# Editing an antibody Fv against human USP19

The target is human ubiquitin carboxyl-terminal hydrolase 19 (USP19).

Target sequence: LAFVKNDSYEKGPDSVVVHVYVKEICRDTSRVLFREQDFTLIFQTRDGNFLRLHPGCGPHTTFRWQVKLRNLIEPEQCTFCFTASRIDICLRKRQSQRWGGLE

Starting Fv, numbered sequentially along each chain: VH: QVQLVQSGAEVKKPGASVKVSCKASGYTFTDYYIHWVRQAPGQGLEWMGRIYPSGGRTKYAPRLQDRVTMTRDTSTSTVYMELSSLRSEDTAVYYCARDEIVGATEVYYFDYWGQGTTVTVSS VL: DVVMTQSPLSLPVTLGQPASISCKSSQSLVYSDGNTYLNWFQQRPGQSPRRLIYKVSNRDSGVPDRFSGSGSGTDFTLKISRVEAEDVGVYYCMQGTHWPYTFGQGTRLEIK

Predicted structure:
């Protein structure tokens, strides 16, 4: 499991946005797996600052970050996007209710 | 260990229906899609559709959507594929296959496959 | 539907020699996210299909490094650098970019 700098916020009644601050993601080998009450970010990166925090790891290392969520989501309606500076994950809530926190 | 175990071979007459089962084990059944893919003798593979076991939502290949129904029983971790109005060209090996759910991006990788079920349609 | 055309359909190869299989699609397989969802499956005699390569060039877990995939857009290749006896079977390309998902007609690899 990886230590990743992250934050999150609720976007209206239906969504939670999660930002993960890792750069230079290898798009070909990276993805997010969604389940009904968790997600797992699976990634490889060339981000030197990130790799220095994980001794013995390099660009070919597969990192995993799993988050158990406070409430249920709809896995088929969630999305993720790899940008130049971070990973954006949008979780679609199963029920339109305020979570008050990610986990 | 992930396993998909399918029901046994079937012989049917034209016009009948067949229902093939696929029992999943070794993972959380509701976390993954199950697809059905068939293979006619000496032919290639044809995607038939898939089901999301949580809730039972389905997506079917357009050429088969009139005749195919996929269902599941979460208490037994089993998916069913029923094909109606059988024709001789439906003679094939039918496979179930598992796939990850990666959100709204509908791209499929079929990481584990069942052993196949031979369905023969003859008069 | 996107048509996937493989060549050759039958490929006799001497053990230890290279093999190359072409797959061409009737439409670009580049998805809106910039990825290309072209996959390769192996089906050994009497067995169900097994995933070899996903997204053009990424080997699945447990797949020997003698298998490699390449290509872009509409033109893709699977190569086996040194064919072994266990490689006998039928190889399928598959596109996962356009619904409904479609397979090539298969290439039968056999040892001569």
């Amino acid at each position: 499991l990886a230590f990743v700098k992250n934050d999150s916020y609720e976007k209206g009644p239906d969504s939670v946005v999660v930002h993960v601050y890792v750069k230079e993601i290898c798009r070909d080998t990276s993805r997010v797996l969604f389940r009904e009450q968790d997600f797992t970010l699976i990634f490889q990166t060339r981000d030197g600052n990130f790799l220095r925090l994980h001794p013995g790891c390099g660009p070919h290392t597969t990192f995993r970050w799993q988050v158990k969520l406070r409430n249920l989501i709809e896995p088929e309606q969630c999305t993720f996007c790899f940008t130049a500076s971070r990973i954006d994950i949008c979780l679609r809530k199963r029920q339109s209710q305020r979570w008050g926190g990610l986990e | 260990q992930v396993q998909l175990v399918q029901s046994g071979a079937e012989v049917k007459k034209p016009g009948a229906s067949v229902k093939v089962s696929c029992k999943a084990s070794g993972y959380t059944f509701t976390d993954y899609y199950i697809h059905w893919v068939r293979q006619a003798p000496g032919q290639g593979l044809e995607w038939m559709g898939r089901i999301y076991p949580s809730g039972g939502r389905t997506k079917y290949a357009p050429r088969l959507q009139d005749r195919v129904t996929m269902t599941r029983d979460t208490s037994t971790s089993t998916v069913y594929m029923e094909l109606s109005s059988l024709r001789s060209e439906d003679t094939a090996v039918y496979y179930c296959a598992r796939d990850e759910i990666v959100g709204a991006t509908e791209v499929y990788y079929f990481d584990y496959w069942g052993q196949g079920t031979t369905v023969t349609v003859s008069s | 539907d996107v048509v996937m055309t493989q060549s050759p359909l039958s490929l006799p190869v001497t053990l230890g020699q290279p093999a190359s299989i072409s797959c061409k699609s009737s439409q670009s397989l580049v998805y809106s996210d910039g990825n290309t969802y072209l996959n390769w499956f192996q089906q050994r005699p009497g067995q169900s299909p097994r995933r070899l390569i996903y997204k053009v060039s990424n080997r699945d877990s447990g797949v020997p490094d003698r298998f490699s995939g390449s290509g872009s857009g509409t033109d893709f290749t699977l190569k086996i650098s040194r064919v072994e006896a266990e490689d006998v079977g039928v190889y399928y390309c598959m596109q996962g970019t356009h619904w409904p998902y479609t397979f090539g007609q298969g290439t039968r690899l056999e040892i001569k």

Every structure, and every gain, loss or lack of change described here, is a computational estimate and not a measurement.

## The heavy-chain loops around target Glu36 and Glu76

Design 1 carries heavy-chain Y52N+R57S+A104P and is a far poorer predicted binder than the starting baseline. In that baseline, heavy-chain Tyr52 hydrogen-bonds to target Glu36 and rests against Pro75 and Glu76, while heavy-chain Arg57 forms salt bridges with target Glu74 and Glu76. Heavy-chain Ala104 pairs its backbone with that of target Glu76 and Cys78. Proline lacks an amide hydrogen and could disrupt this pairing, but the edited Fv cannot be placed reliably, so the cause is uncertain.

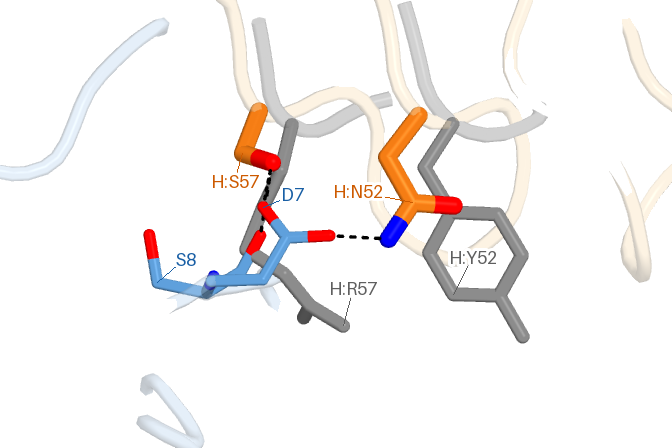
Heavy-chain Y52N+R57S, with the old binder laid onto the new pose, old side chains in gray, new ones in orange, and target Asp7 and Ser8 in blue. These views use one predicted model apiece and draw its polar contacts as dashes; a bond that most other predictions lack is treated as absent in the text.

Design 2, heavy-chain I101V+V102W with light-chain K55R, is slightly inferior by the score. Heavy-chain Val101 keeps the backbone bond to target Phe34, and heavy-chain Trp102 lies against target Arg31, Leu33 and Phe80, which valine only grazes. Light-chain Arg55 keeps lysine's bond to the backbone of target Asp28 but not Arg27. Heavy-chain Arg50 also loses its salt bridge to target Glu76, so polar losses may outweigh the added packing.

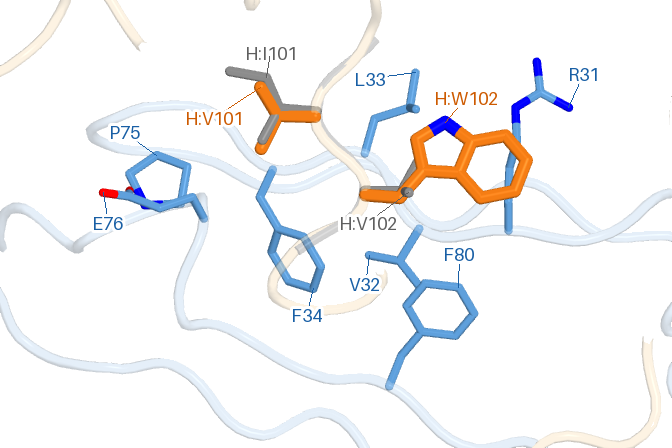
Heavy-chain I101V+V102W beside target Arg31, Leu33, Phe34, Pro75 and Phe80.

Design 3 introduces heavy-chain Y52N+S54R+R57S, and the modelled interaction gets much weaker. The edits replace both side chains that hydrogen-bond to target Glu36, along with the arginine that pairs with target Glu74 and Glu76. No dependable pose emerges to show what the replacements do. The starting Fv remains the baseline.

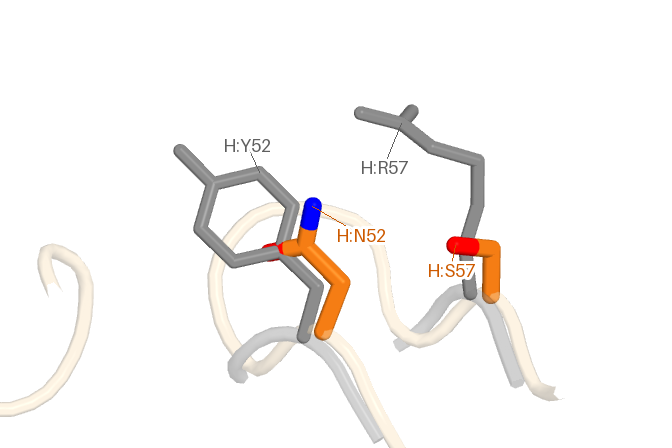
Heavy-chain Y52N+R57S, with the old binder laid onto the new pose and no target residue near enough to draw.

Design 4 combines heavy-chain Y52N+R57S with light-chain H98Y+Y101P and is predicted to strengthen binding. Heavy-chain Asn52 and Ser57 both hydrogen-bond to target Glu76, in place of the tyrosine's contacts and the arginine's salt bridges. This pair also appears in designs 1 and 3, so the accompanying edits evidently matter. Neither light-chain position has a lasting target contact before or after, suggesting that any effect is indirect, perhaps through loop shape. All four edits enter the baseline.

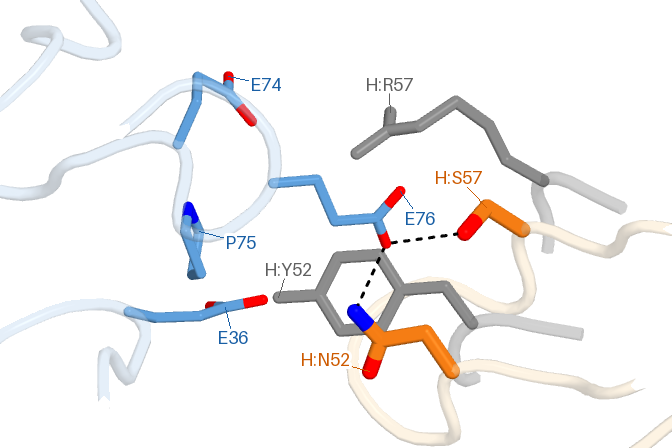
Heavy-chain Y52N+R57S with target Glu36, Glu74, Pro75 and Glu76.

## The target's Arg27 loop and Arg31 strand

Design 5, light-chain N35Q, is predicted to be neutral. Asparagine and the longer glutamine both merely brush target Arg27 and Asp28. Elsewhere, gains in packing and losses of hydrogen bonds may offset each other. The edit is not kept.

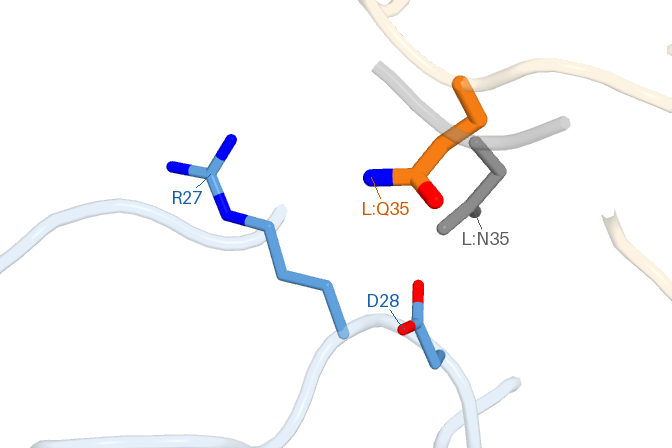
Light-chain N35Q near target Arg27 and Asp28.

Design 6 pairs heavy-chain V102L with light-chain Y98H and is a better predicted binder. Heavy-chain Leu102 settles against target Arg31, where valine makes only glancing contact, plausibly because leucine reaches farther toward the arginine's aliphatic stem. A close approach between two acids, heavy-chain Glu106 and target Glu76, also disappears. Light-chain residue 98 stays off the target, making leucine the likelier contributor, although the edits are not separated. Both carry forward.

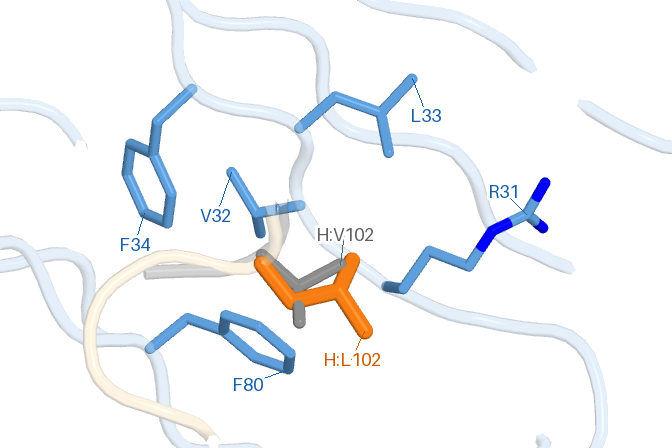
Heavy-chain V102L with target Arg31 through Phe34 and Phe80.

Design 7, heavy-chain L102V+T105F with light-chain P101Y, is predicted to be strongly deleterious. It shortens the side chain lying on target Arg31 and puts a large ring where threonine skims target Phe80. Crowding is conceivable, but the new pose is too uncertain to show it.

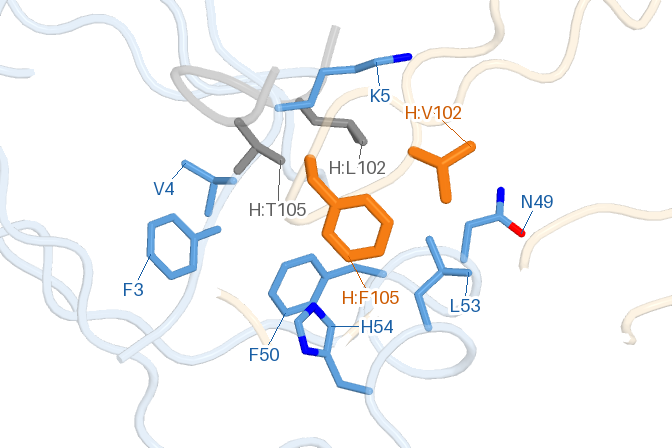
Heavy-chain L102V+T105F, with the old binder laid onto the new pose, near target Phe3, Val4, Phe50 and Leu53.

Design 8 makes heavy-chain S57Y+L102V and light-chain P101Y, and is far inferior by the score. Heavy-chain Tyr57 hardly meets target Glu76, giving up serine's hydrogen bond, and heavy-chain Val102 loses leucine's contact with target Arg31. The salt bridge from heavy-chain Asp31 to target Arg35 goes too. Losses at several sites may account for the large drop.

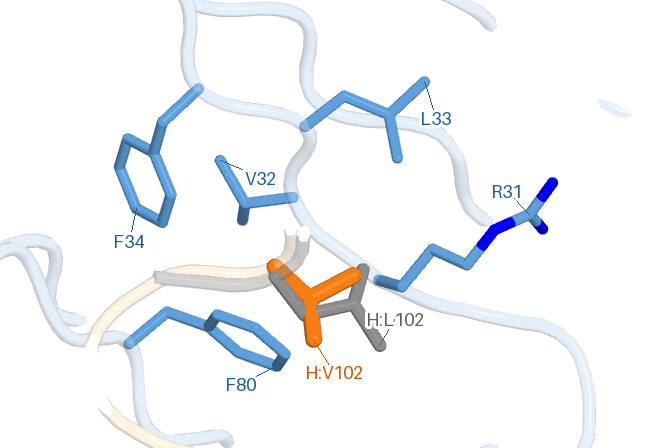
Heavy-chain L102V facing target Arg31 through Phe34 and Phe80.

Design 9, heavy-chain L102V with light-chain N35F+P101Y, is predicted to weaken binding. Here heavy-chain Val102 does reach target Arg31, so loss of that contact cannot be the explanation. Light-chain Phe35 leans on target Arg27 and Asp28, but its ring cannot make asparagine's hydrogen bond to the Arg27 backbone. Light-chain Lys55 loses its bond there as well, hinting that this target loop prefers polar partners.

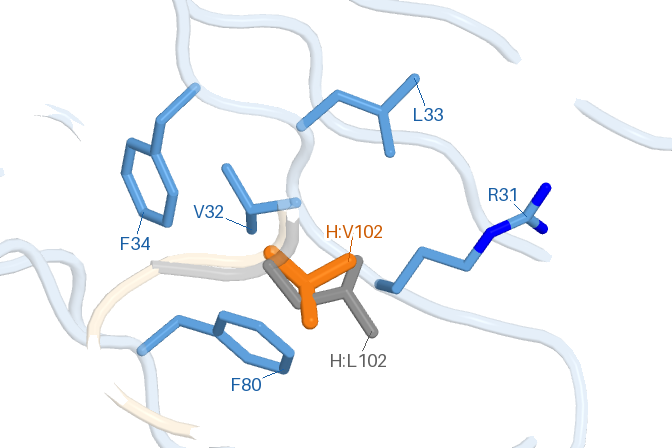
Heavy-chain L102V alongside target Arg31, Val32, Leu33, Phe34 and Phe80.

## The margins of the interface

Design 10 joins heavy-chain E106P to light-chain P101Y, and the modelled interaction stays about the same. Neither position consistently touches the target in either form. Heavy-chain Leu102 gains contact with target Leu33, while polar contacts to target Arg35 and Asp28 are lost. Light-chain Pro101 thus seems dispensable in this setting.

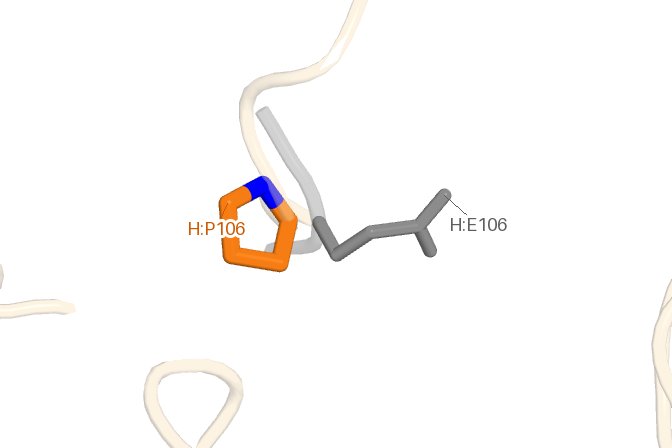
Heavy-chain E106P, with no target residue near enough to draw.

Design 11, heavy-chain K59Y+L102V with light-chain P101Y, is a much poorer predicted binder. Of the replaced residues, only heavy-chain Leu102 steadily contacts the target, at Arg31. With no trustworthy new pose, the contacts do not explain the size of the decline. Design 6 is still the baseline.

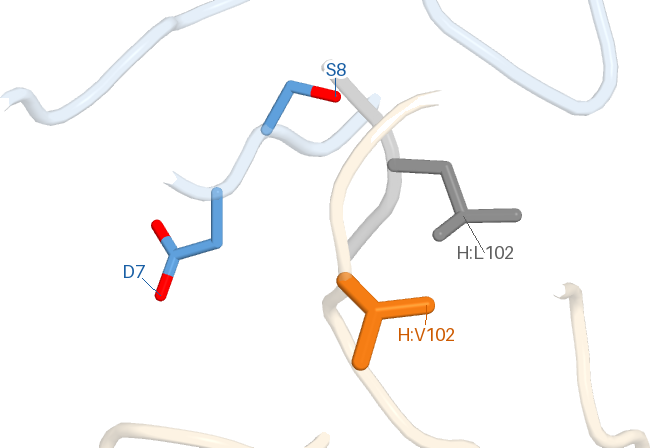
Heavy-chain L102V, with the old binder laid onto the new pose, near target Asp7 and Ser8.

## Target Glu76, Glu36 and Asp28

Design 12 carries heavy-chain N52Y+S57R with light-chain W99Y and is slightly superior by the score. The restored heavy-chain Tyr52 trades asparagine's hydrogen bond to target Glu76 for one to Glu36, and its ring covers Pro75 and Glu76. Heavy-chain Arg57 replaces serine's hydrogen bond with a salt bridge to target Glu76, which also gains a hydrogen bond from heavy-chain Tyr33. A positive charge plausibly suits this acidic patch, though light-chain Tyr99 could contribute without touching the target. This becomes the baseline.

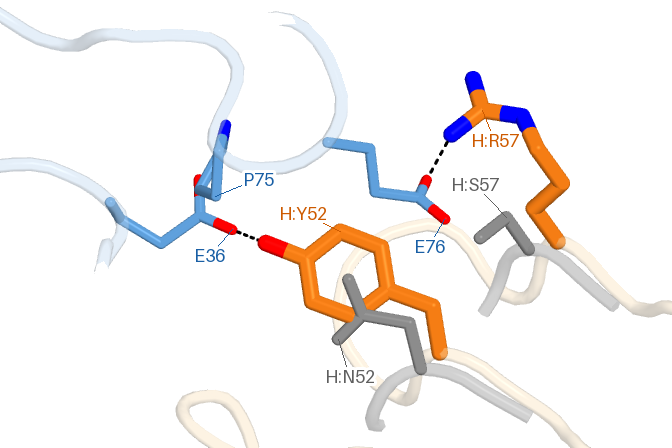
Heavy-chain N52Y+S57R with target Glu36, Pro75 and Glu76.

Design 13, heavy-chain Y33K, is predicted to be deleterious. The tyrosine both hydrogen-bonds to target Glu76 and lies against it, whereas lysine finds no stable partner. Heavy-chain Arg50 also loses its salt bridge to that glutamate, and heavy-chain Tyr52 its bond to target Glu36. Complementary charge on a flexible side chain apparently cannot substitute for a well-placed ring and hydroxyl.

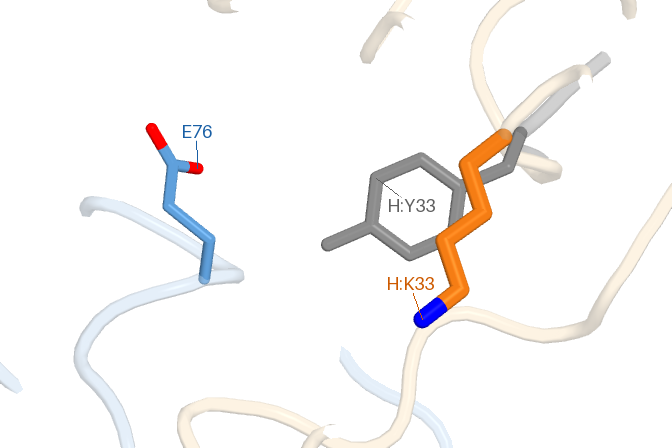
Heavy-chain Y33K beside target Glu76.

Design 14 introduces heavy-chain S54Y+L102M and leaves predicted binding essentially unchanged. Heavy-chain Tyr54 exchanges serine's hydrogen bond to target Glu36 for packing, and bonds to target Arg94 instead. Heavy-chain Met102 keeps the contact with target Arg31 and extends to Phe80. The added contacts bring no net predicted gain, and neither edit is kept.

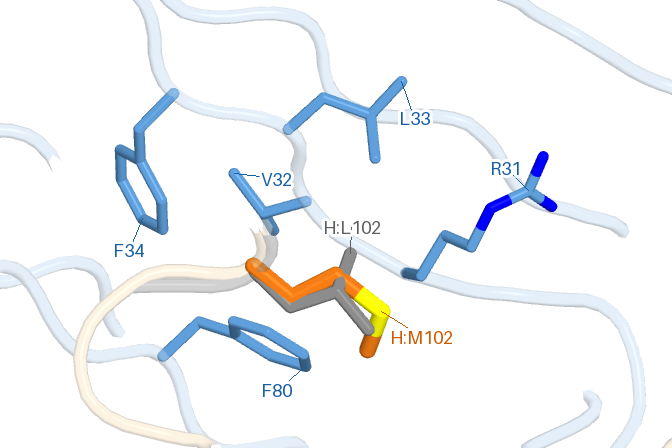
Heavy-chain L102M with target Arg31 through Phe34 and Phe80.

Design 15, light-chain N58R+T97S+P101Y, is predicted to be neutral. Light-chain Arg58 forms a salt bridge with target Asp28 and touches Thr29, replacing asparagine's hydrogen bond to the Asp28 backbone. The other two edited positions make no sustained contact. Light-chain Lys55 loses its bond to target Arg27, and heavy-chain Glu106 again nears target Glu76, which may cancel any benefit. The baseline stands.

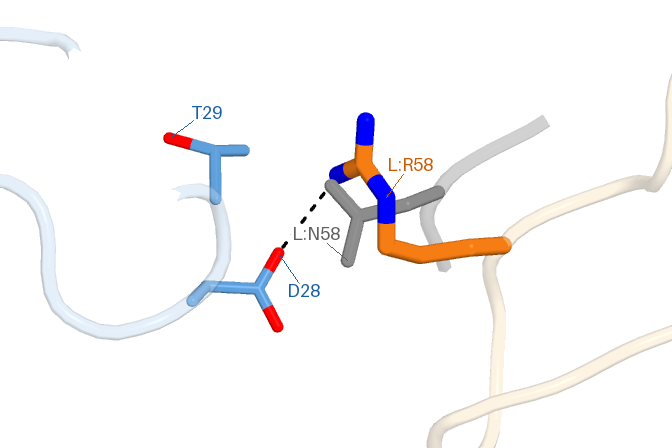
Light-chain N58R beside target Asp28 and Thr29.

## The whole interface

The best design overall is design 12, a far better predicted binder than the start, with an interface modelled at moderate confidence. Its net edits are heavy-chain V102L and light-chain W99Y+Y101P.

Final sequence: VH: QVQLVQSGAEVKKPGASVKVSCKASGYTFTDYYIHWVRQAPGQGLEWMGRIYPSGGRTKYAPRLQDRVTMTRDTSTSTVYMELSSLRSEDTAVYYCARDEILGATEVYYFDYWGQGTTVTVSS VL: DVVMTQSPLSLPVTLGQPASISCKSSQSLVYSDGNTYLNWFQQRPGQSPRRLIYKVSNRDSGVPDRFSGSGSGTDFTLKISRVEAEDVGVYYCMQGTHYPPTFGQGTRLEIK

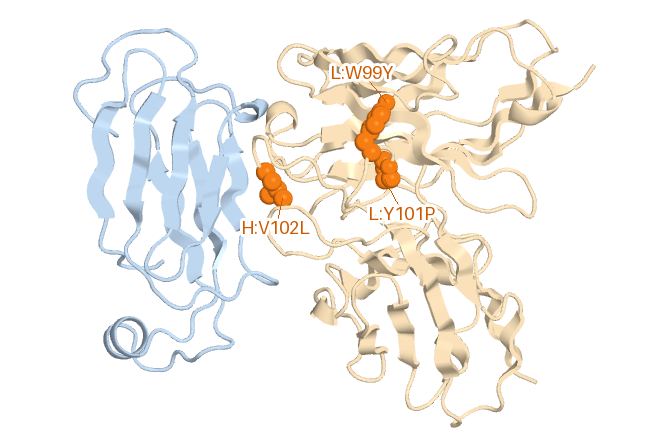
The final complex, with the target in pale blue, the binder in pale orange and side chains that differ from the start as orange spheres.

The predictions favor surrounding target Glu76 and Glu36 with hydrogen-bond donors, rings and positive charges: heavy-chain Tyr33, Arg50, Tyr52, Ser54 and Arg57. Smaller polar residues at heavy-chain 52 and 57 work in some combinations. Acidic heavy-chain Asp31 and Glu100 meet target Arg35 and Arg31, while heavy-chain Ile101 and Ala104 pair backbone to backbone with the target.

At heavy-chain 102, they favor a medium-sized hydrophobic side chain that reaches target Arg31: leucine, or comparably methionine. Every return to valine fares worse, though always alongside light-chain P101Y and another edit. At target Arg27 and Asp28, they favor donors to the backbone, namely light-chain Asn35, Lys55 and Asn58. Light-chain Tyr99 and Pro101 have no steady target contact, and their individual value is unresolved.

The clearest edit to avoid is heavy-chain Y33K. On evidence from combined edits only, the predictions also disfavor heavy-chain Arg54, Tyr57, Tyr59, Pro104 and Phe105, and light-chain Phe35.